# Fitting a minibinder to an anti-sigma factor antagonist

A protein surface that mixes oily and charged side chains poses a chemical problem: a binder must shield the nonpolar parts from water without burying charges that have no partner. The target here, an anti-sigma factor antagonist from Alphaproteobacteria, presented such a surface.

Target sequence: MNLTYTPHITVGVVHLADSRLDASIAIQFKETFRTLTADGGDVILDLTDVEFLDSSGLGAIVAVYKGLGPGRHMALAGLQPPVEKVMTLTRMNAVFAIFPTLDAGLAAIGPTAAE

Starting minibinder: DNRYRIIYILADIFRALIREYAAEYARGGGEGSSELYRLIRFNRNLFYDAFDPEEREIAERRLQ

The predicted pose of the binder on its target:
Amino acid sequence: MNLTYTPHITVGVVHLADSRLDASIAIQFKETFRTLTADGGDVILDLTDVEFLDSSGLGAIVAVYKGLGPGRHMALAGLQPPVEKVMTLTRMNAVFAIFPTLDAGLAAIGPTAAE
Amino acid sequence: DNRYRIIYILADIFRALIREYAAEYARGGGEGSSELYRLIRFNRNLFYDAFDPEEREIAERRLQ
Repeated sequence: MNLTYTPHITVGVVHLADSRLDASIAIQFKETFRTLTADGGDVILDLTDVEFLDSSGLGAIVAVYKGLGPGRHMALAGLQPPVEKVMTLTRMNAVFAIFPTLDAGLAAIGPTAAE
Repeated sequence: DNRYRIIYILADIFRALIREYAAEYARGGGEGSSELYRLIRFNRNLFYDAFDPEEREIAERRLQ
């Protein structure tokens, strides 16, 4: 399981390099995400490389969003079609701002968005 | 704020799916949609994976 964090001044980017977010990595994903994002700020979860998501994987995303706490927001970026379908069917697009690419997310909520 | 919002959204979705399945079941003479049933199971599993017992109780109150 490959999860990395990159700070972008006003937002942190968490990138999952794995092709699957499912029951096999869900516990490790939750634990690592909480460690990487512990210092605060808004988060973009970059799922560009993820090709498959099951209910355990989506549950892990919900859990880490809950774990951020009040006043912190999380957006999703780079959803491939199979993952996007899961988000639409479960109406997670009502919960998370969803961007077609990481760059679009950074443009919308990164350091230059407020200018 | 964001935590309770996601509980309420998922509870509302779950309620809508259950009502739709029951309506199709009644109209179909005891046969419901297999797609709706799979979606209900997916959302049920999501509740158990994402929420603790207290959070699930909050969702159950909203369902009633």

All structures and changes in binding described here were computed, and none was measured. The 64-residue starting design could not be placed reliably on the target. Each mutant was made from, and compared with, the best design up to that point, called the reference. Replacements always refer to the binder.

## I6L

Binder Ile6, in helix 1, had no assignable contacts when it became leucine. Relative to the reference, predicted binding deteriorated, and I6L was dropped. The mutant also lacked a reliable placement, so its contacts offered no explanation.

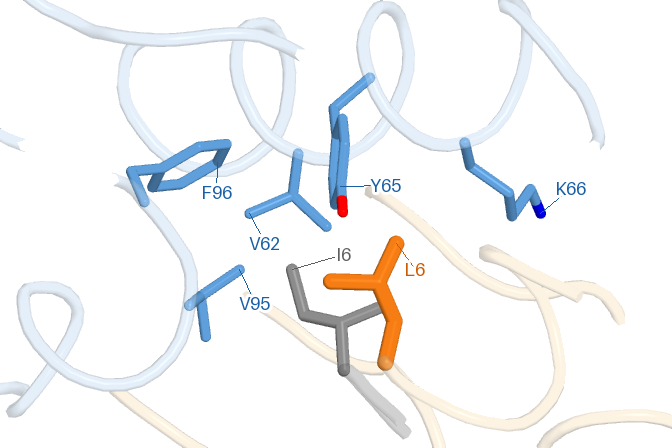
I6L is shown with the old side chain gray, the new one orange, and target Val62, Tyr65, Lys66, Val95 and Phe96 blue. Only one of the repeated predictions is pictured each time, with dashes for its possible hydrogen bonds; some don't hold up in repeat predictions, and the text doesn't count them.

## L46K and A50E

Two nonpolar residues of binder helix 2, neither with known partners, became charged. The model suggested lower affinity than before, and both replacements were discarded. Charges are costly to bury, but with the complex unresolved, that reason remained conjecture.

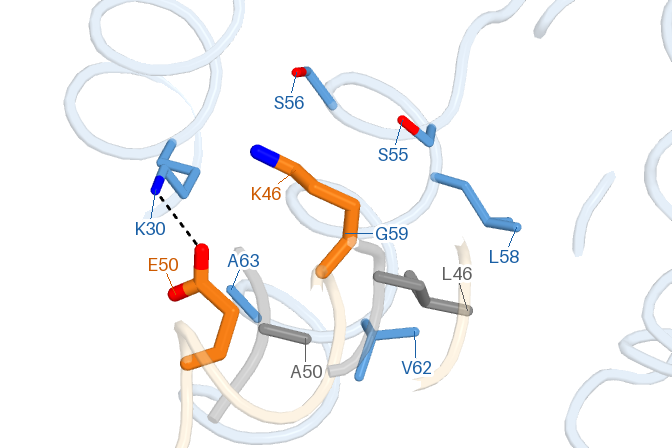
L46K and A50E appear with target residues including Lys30, Ser55, Leu58 and Val62.

## L39F and F42W

Binder Leu39 and Phe42, in helix 2 and likewise without defined contacts, received larger, aromatic side chains. The modelled association seemed to deteriorate, so the reference stayed. No dependable arrangement emerged to show whether bulk was responsible.

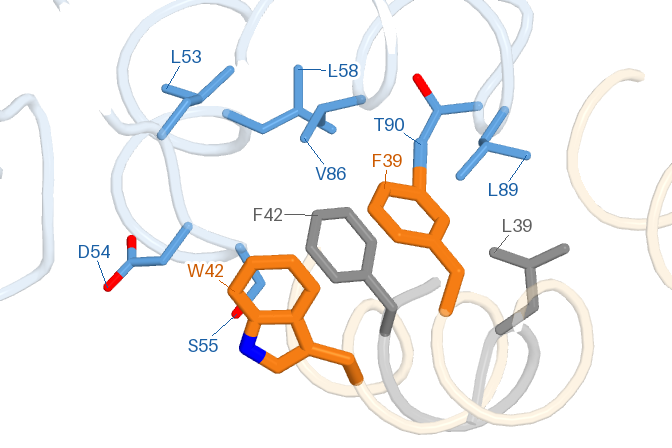
L39F and F42W appear with target residues including Leu58, Val86, Leu89 and Thr90.

## D49H

Histidine replaced binder Asp49, an acidic helix 2 residue with no established partner. Predicted binding improved, and this mutant became the reference. The binder now took a defined position, with His49 resting against target Ser55 and Ser56 and hydrogen-bonding to the latter. That bond may have helped, as may removing a negative charge from the neighbourhood of target Asp54.

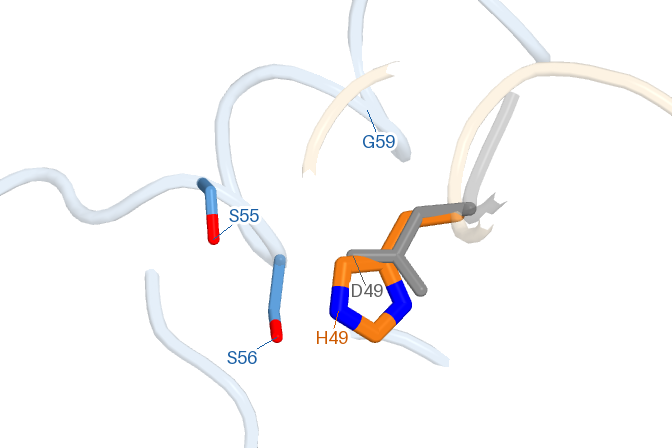
D49H is shown beside target Ser55, Ser56 and Gly59.

## L10Q and F51Q

Binder Leu10, in helix 1, touched target Met92, while binder Phe51, in a loop, lay against target Lys66. Both became glutamine. Computed affinity fell far below the reference, and the pair was rejected. The binder lost its defined position, plausibly because polar amides substituted poorly for one or both hydrophobic contacts.

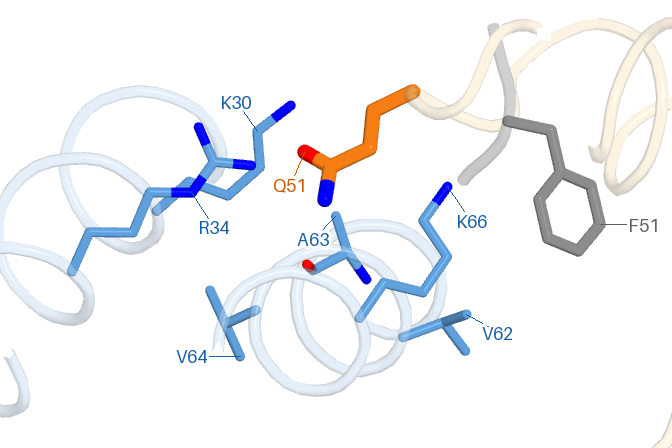
F51Q is overlaid on the earlier design's pose, with target residues including Val62, Ala63 and Lys66.

## I6V and L46M

Valine replaced binder Ile6, which touched target Val62, Tyr65, Lys66 and Val95, and methionine replaced binder Leu46, which touched target Leu58. The modelled association seemed to improve, and both were carried forward.

Val6 kept only target Tyr65, whereas Met46 spread across target Ser55, Leu58 and Gly59. Binder Leu10 gained target Val62, and binder His49 traded its contact with target Ser55 for a backbone hydrogen bond to Lys30. Flexible methionine may have followed this surface better, though neither replacement was tested alone.

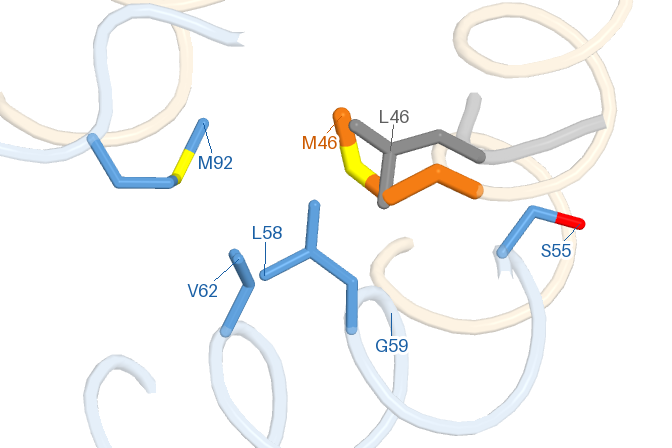
L46M is shown with target Ser55, Leu58, Gly59, Val62 and Met92.

## N2M and I13E

In helix 1, binder Asn2 hydrogen-bonded to target Tyr65 and the backbone of Gly69 and Arg72, and binder Ile13 touched target Arg91. With methionine and glutamate in their places, predicted binding deteriorated, and the reference stood. Met2 only grazed target Pro70, while Glu13 met target Arg91 and Ala94 without a salt bridge. Either a poorly seated methionine or an unpaired charge could have been responsible.

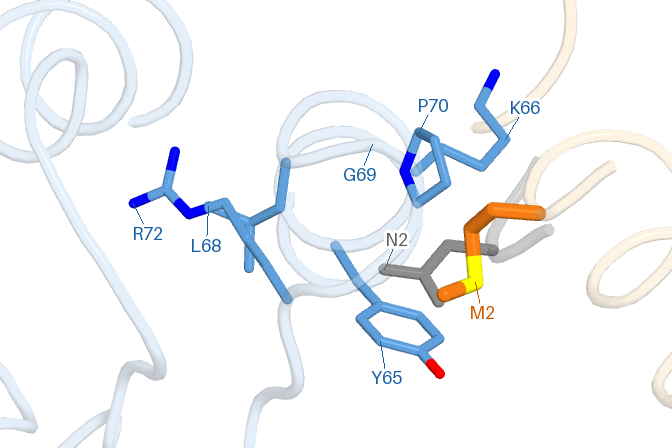
N2M appears with target residues including Tyr65, Gly69, Pro70 and Arg72.

## F42L and N45H

Leucine replaced binder Phe42, which covered target Asp54, Ser55, Leu58, Val86 and Thr90, and histidine replaced binder Asn45, which only brushed target Ser55. The model suggested far lower affinity, and neither was kept. The mutant could not be positioned reliably. Losing the broad aromatic contact was the likelier cause, although His45 could not be excluded.

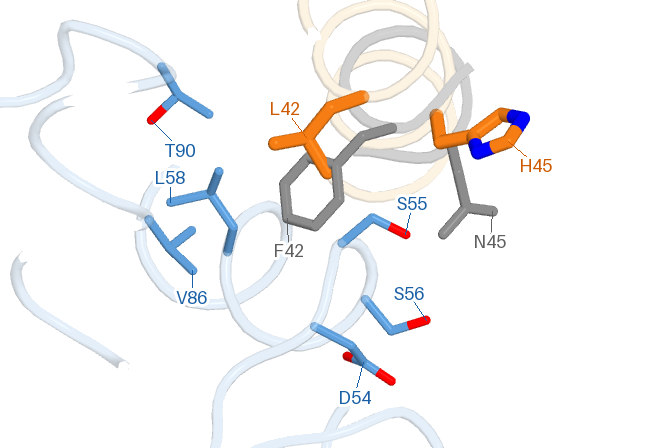
F42L and N45H appear with target residues including Ser55, Leu58, Val86 and Thr90.

## L39I and E55D

Binder Leu39, against target Leu89, became isoleucine, and binder Glu55, salt-bridged from helix 3 to target Lys66, became aspartate. The computed association seemed to improve, giving a new reference.

Both residues kept their partners. Elsewhere, binder Ile7, Asn43 and Met46 gained target Lys66, Thr90 and Val62, respectively, while binder Leu10 lost target Val62 and binder Phe51 lost target Lys66. These conservative replacements may together have adjusted how the helices sat.

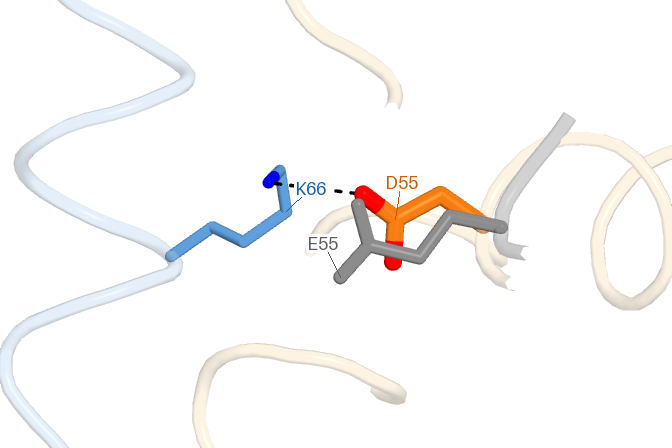
E55D is shown with target Lys66.

## N2D and H49G

Aspartate replaced binder Asn2, which engaged target Tyr65, Gly69 and Arg72, and glycine replaced binder His49, which engaged target Ser56 and Gly59. Predicted binding persisted about unchanged, and the reference stayed.

Asp2 had no lasting contact, and the Gly49 backbone hydrogen-bonded to target Lys30. New contacts from binder Val6, Ile13 and Leu17 may have compensated. The result also hinted that D49H had helped partly by removing aspartate.

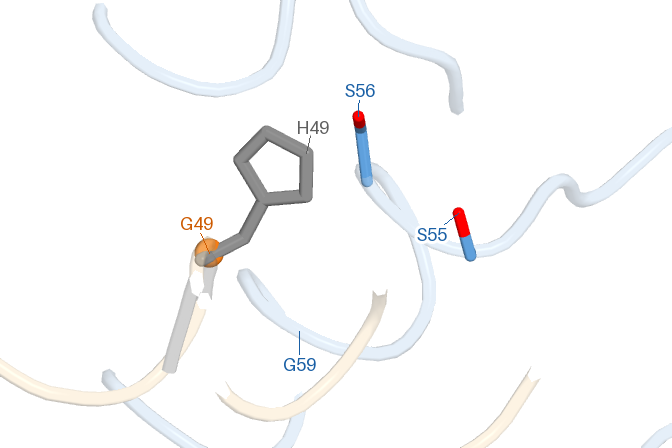
H49G is shown beside target Ser55, Ser56 and Gly59.

## A16E

Binder Ala16, in helix 1 and clear of the target, became glutamate. The model left affinity about where it was, and A16E was not adopted. Glu16 found no steady partner either, which probably explained the indifference, although binder Leu10 gained target Val95.

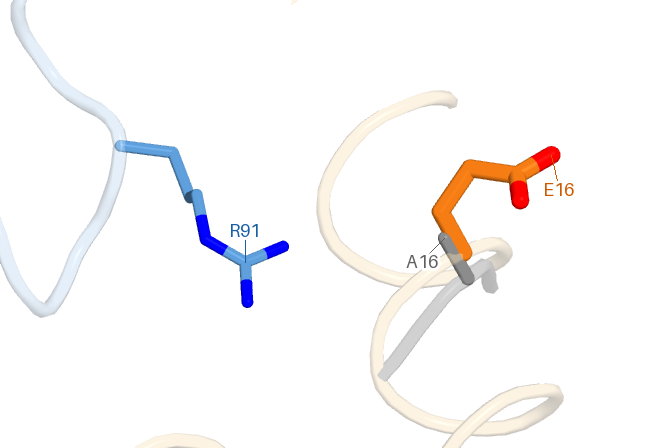
A16E is shown with target Arg91.

## Y8L and F47M

Binder Tyr8 in helix 1 and Phe47 in helix 2, neither consistently touching the target, became leucine and methionine. The modelled association seemed to improve, and both joined the reference. Neither new residue engaged the target, and binder Ile7 lost target Lys66, so the contacts did not explain the gain. An effect on the binder's own packing was possible.

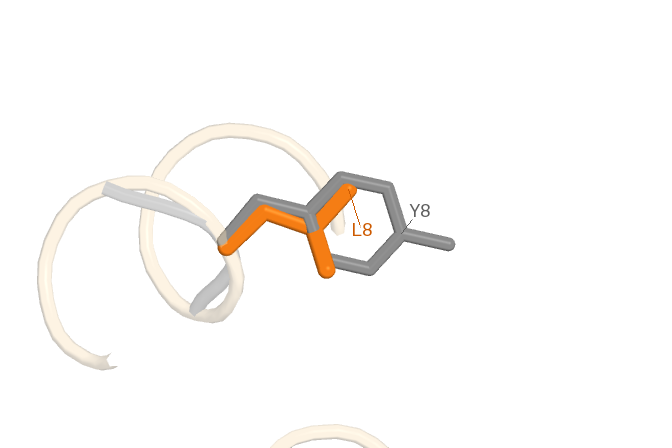
Y8L is shown with no target residue close enough to draw.

## A50R

Arginine replaced binder Ala50, which nestled against target Gly59 and Val62 and hydrogen-bonded through its backbone to target Lys66. Predicted binding deteriorated sharply, and A50R was rejected. The complex lost its defined arrangement, suggesting that a spot suited to a methyl group could not hold a long, charged side chain. The earlier mutant containing A50E fitted that reading.

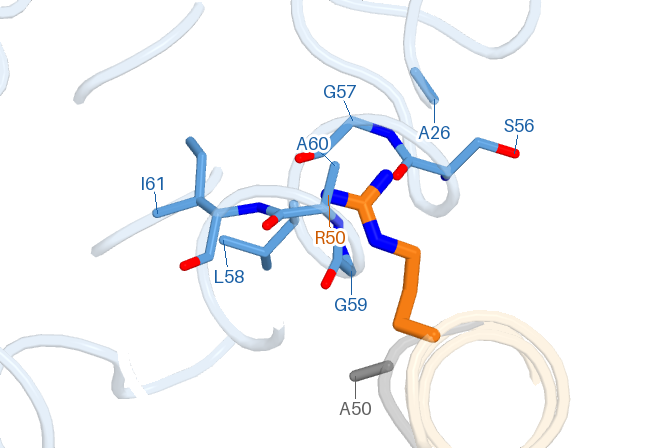
A50R is overlaid on the earlier design's pose, with target residues including Ser56, Gly59 and Ala60.

## N2H

Binder Asn2, hydrogen-bonded to target Tyr65 and the backbone of Gly69 and Arg72, became histidine. The model suggested higher affinity than before, and this mutant became the reference.

His2 hydrogen-bonded to the backbone of target Tyr65 and lay against Tyr65, Lys66 and Gly69. Binder Val6 and Leu17 gained contacts, while Arg5, Ile9 and Ala50 lost some. The ring may have combined polar bonding with surface coverage better than asparagine, methionine or aspartate could.

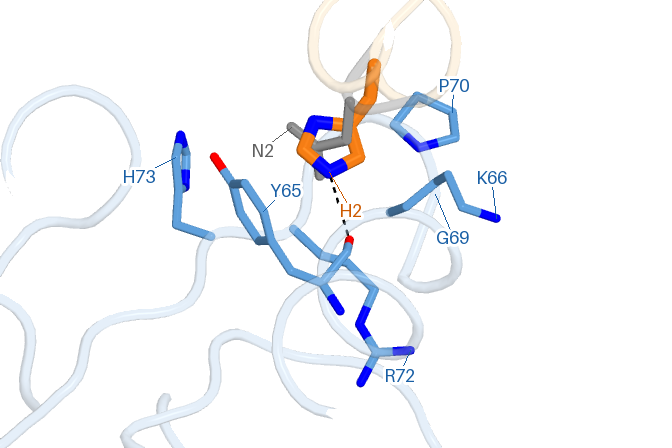
N2H appears with target residues including Tyr65, Lys66, Gly69 and Arg72.

## Y4R

Binder Tyr4, in helix 1 with no regular target partner, became arginine. The computed association seemed to hold, and the reference was retained. Arg4 also stayed off the target, so its charge presumably had little to act on.

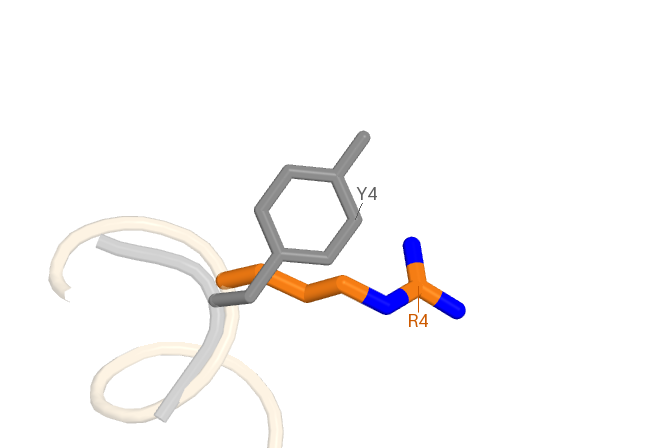
Y4R is shown with no target residue near enough to draw.

## D52T

Threonine replaced binder Asp52, a loop residue without lasting target contact. Predicted binding remained essentially unchanged, and D52T was set aside. Thr52 was equally uninvolved, suggesting that the interface did not depend on this charge.

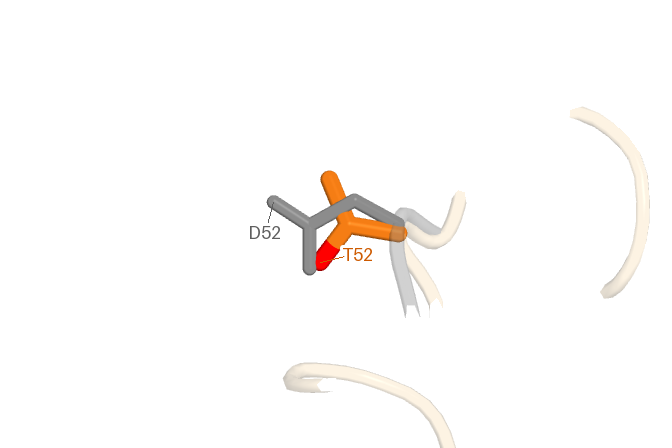
D52T is shown without target residues, as none is close enough.

## R44G

Binder Arg44, in helix 2 and not engaged with the target, became glycine. Modelled affinity stayed about where it was, and so did the reference. Gly44 made no steady contact, and glycine's tendency to loosen helices brought no evident penalty.

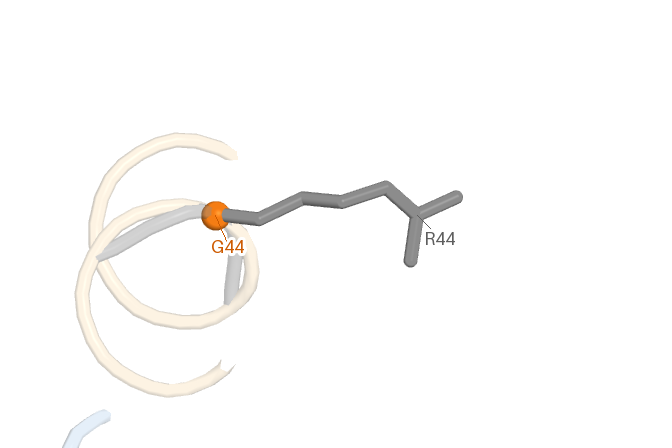
R44G is shown with no target residue in drawing range.

## F51L and D52T

Leucine replaced binder Phe51, which again lay against target Lys66, and threonine replaced the unengaged Asp52. The modelled association seemed to deteriorate greatly, and the pair was discarded. Leu51 still touched target Lys66, but binder Asp55 no longer packed against it. Since D52T alone had been neutral, F51L was implicated, at least in this combination. The aromatic ring may have organized the binder around that lysine.

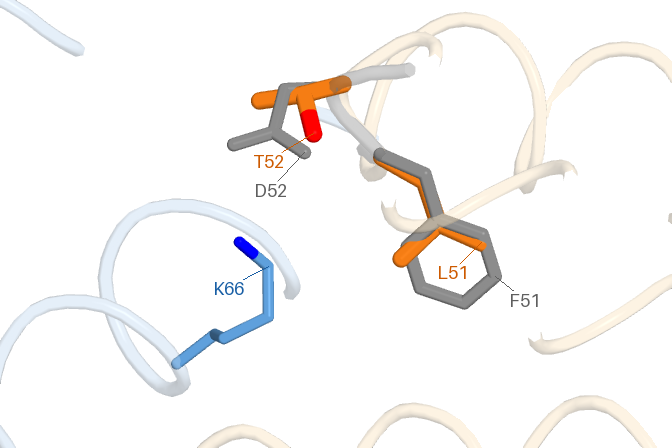
F51L and D52T are shown with target Lys66.

## I39F

Binder Ile39, against target Leu89, became phenylalanine. Predicted binding deteriorated steeply, and isoleucine stayed. The mutant had no trustworthy placement. The ring was probably too bulky for this position, consistent with the earlier mutant containing L39F.

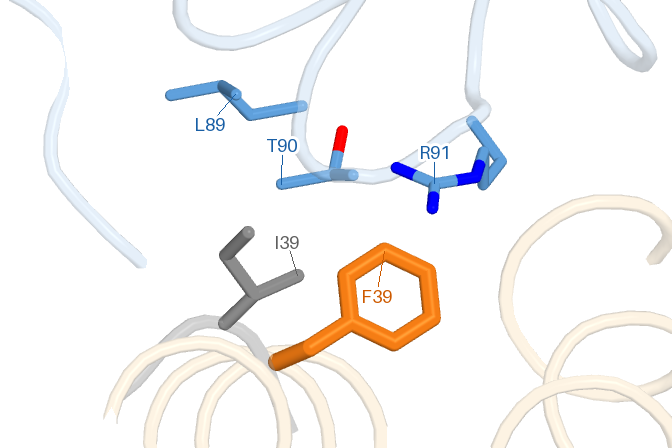
I39F is overlaid on the earlier design's pose, with target Leu89, Thr90 and Arg91.

## The resulting design

The best design carried N2H, I6V, Y8L, L39I, L46M, F47M, D49H and E55D. Its predicted binding was far better than that of the start, and its interface was confidently modelled.

Final sequence: DHRYRVILILADIFRALIREYAAEYARGGGEGSSELYRIIRFNRNMMYHAFDPEDREIAERRLQ

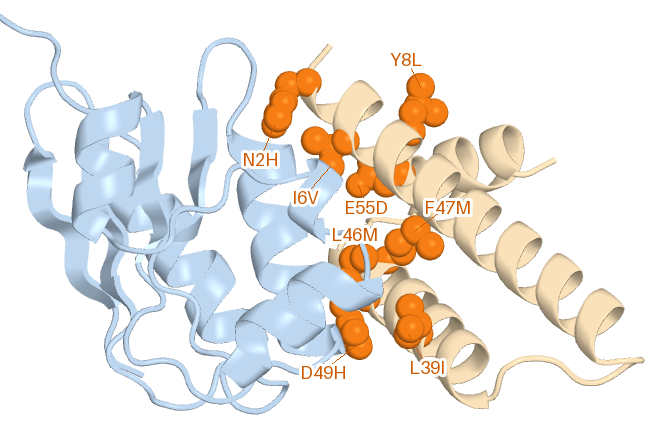
The whole final complex is shown with the target pale blue, the binder pale orange, and side chains that differ from the start as orange spheres.

## What the predictions favored

Along binder helix 2, the predictions favored nonpolar side chains matched to the available space: aliphatic Ile39 against target Leu89, aromatic Phe42 across target Leu58, Val86 and Thr90, flexible Met46 over target Leu58, Val62 and Met92, and small Ala50 opposite target Gly59. Binder Asn43 hydrogen-bonded to the backbone of target Thr90, and histidine was preferred to aspartate at binder position 49, beside target Ser56.

Target Lys66 formed another focus, surrounded by binder His2, Arg3, Val6, Ile7, Phe51 and Asp55. The favored combination there was a polar ring at position 2, an aromatic ring at 51 and an acid at 55. Further along helix 1, binder Leu10 covered target Met92, while binder Ile13 and Leu17 lay against target Arg91 and binder Glu20 paired with its charge.

The predictions argued most directly against phenylalanine at binder position 39, arginine at 50 and removing the ring at 51. Paired replacements also cautioned, less conclusively, against resizing Phe42 or putting polar or charged residues at 10, 13 and 46. Changing the charge at positions 4, 16, 44 and 52, off the interface, made little computed difference.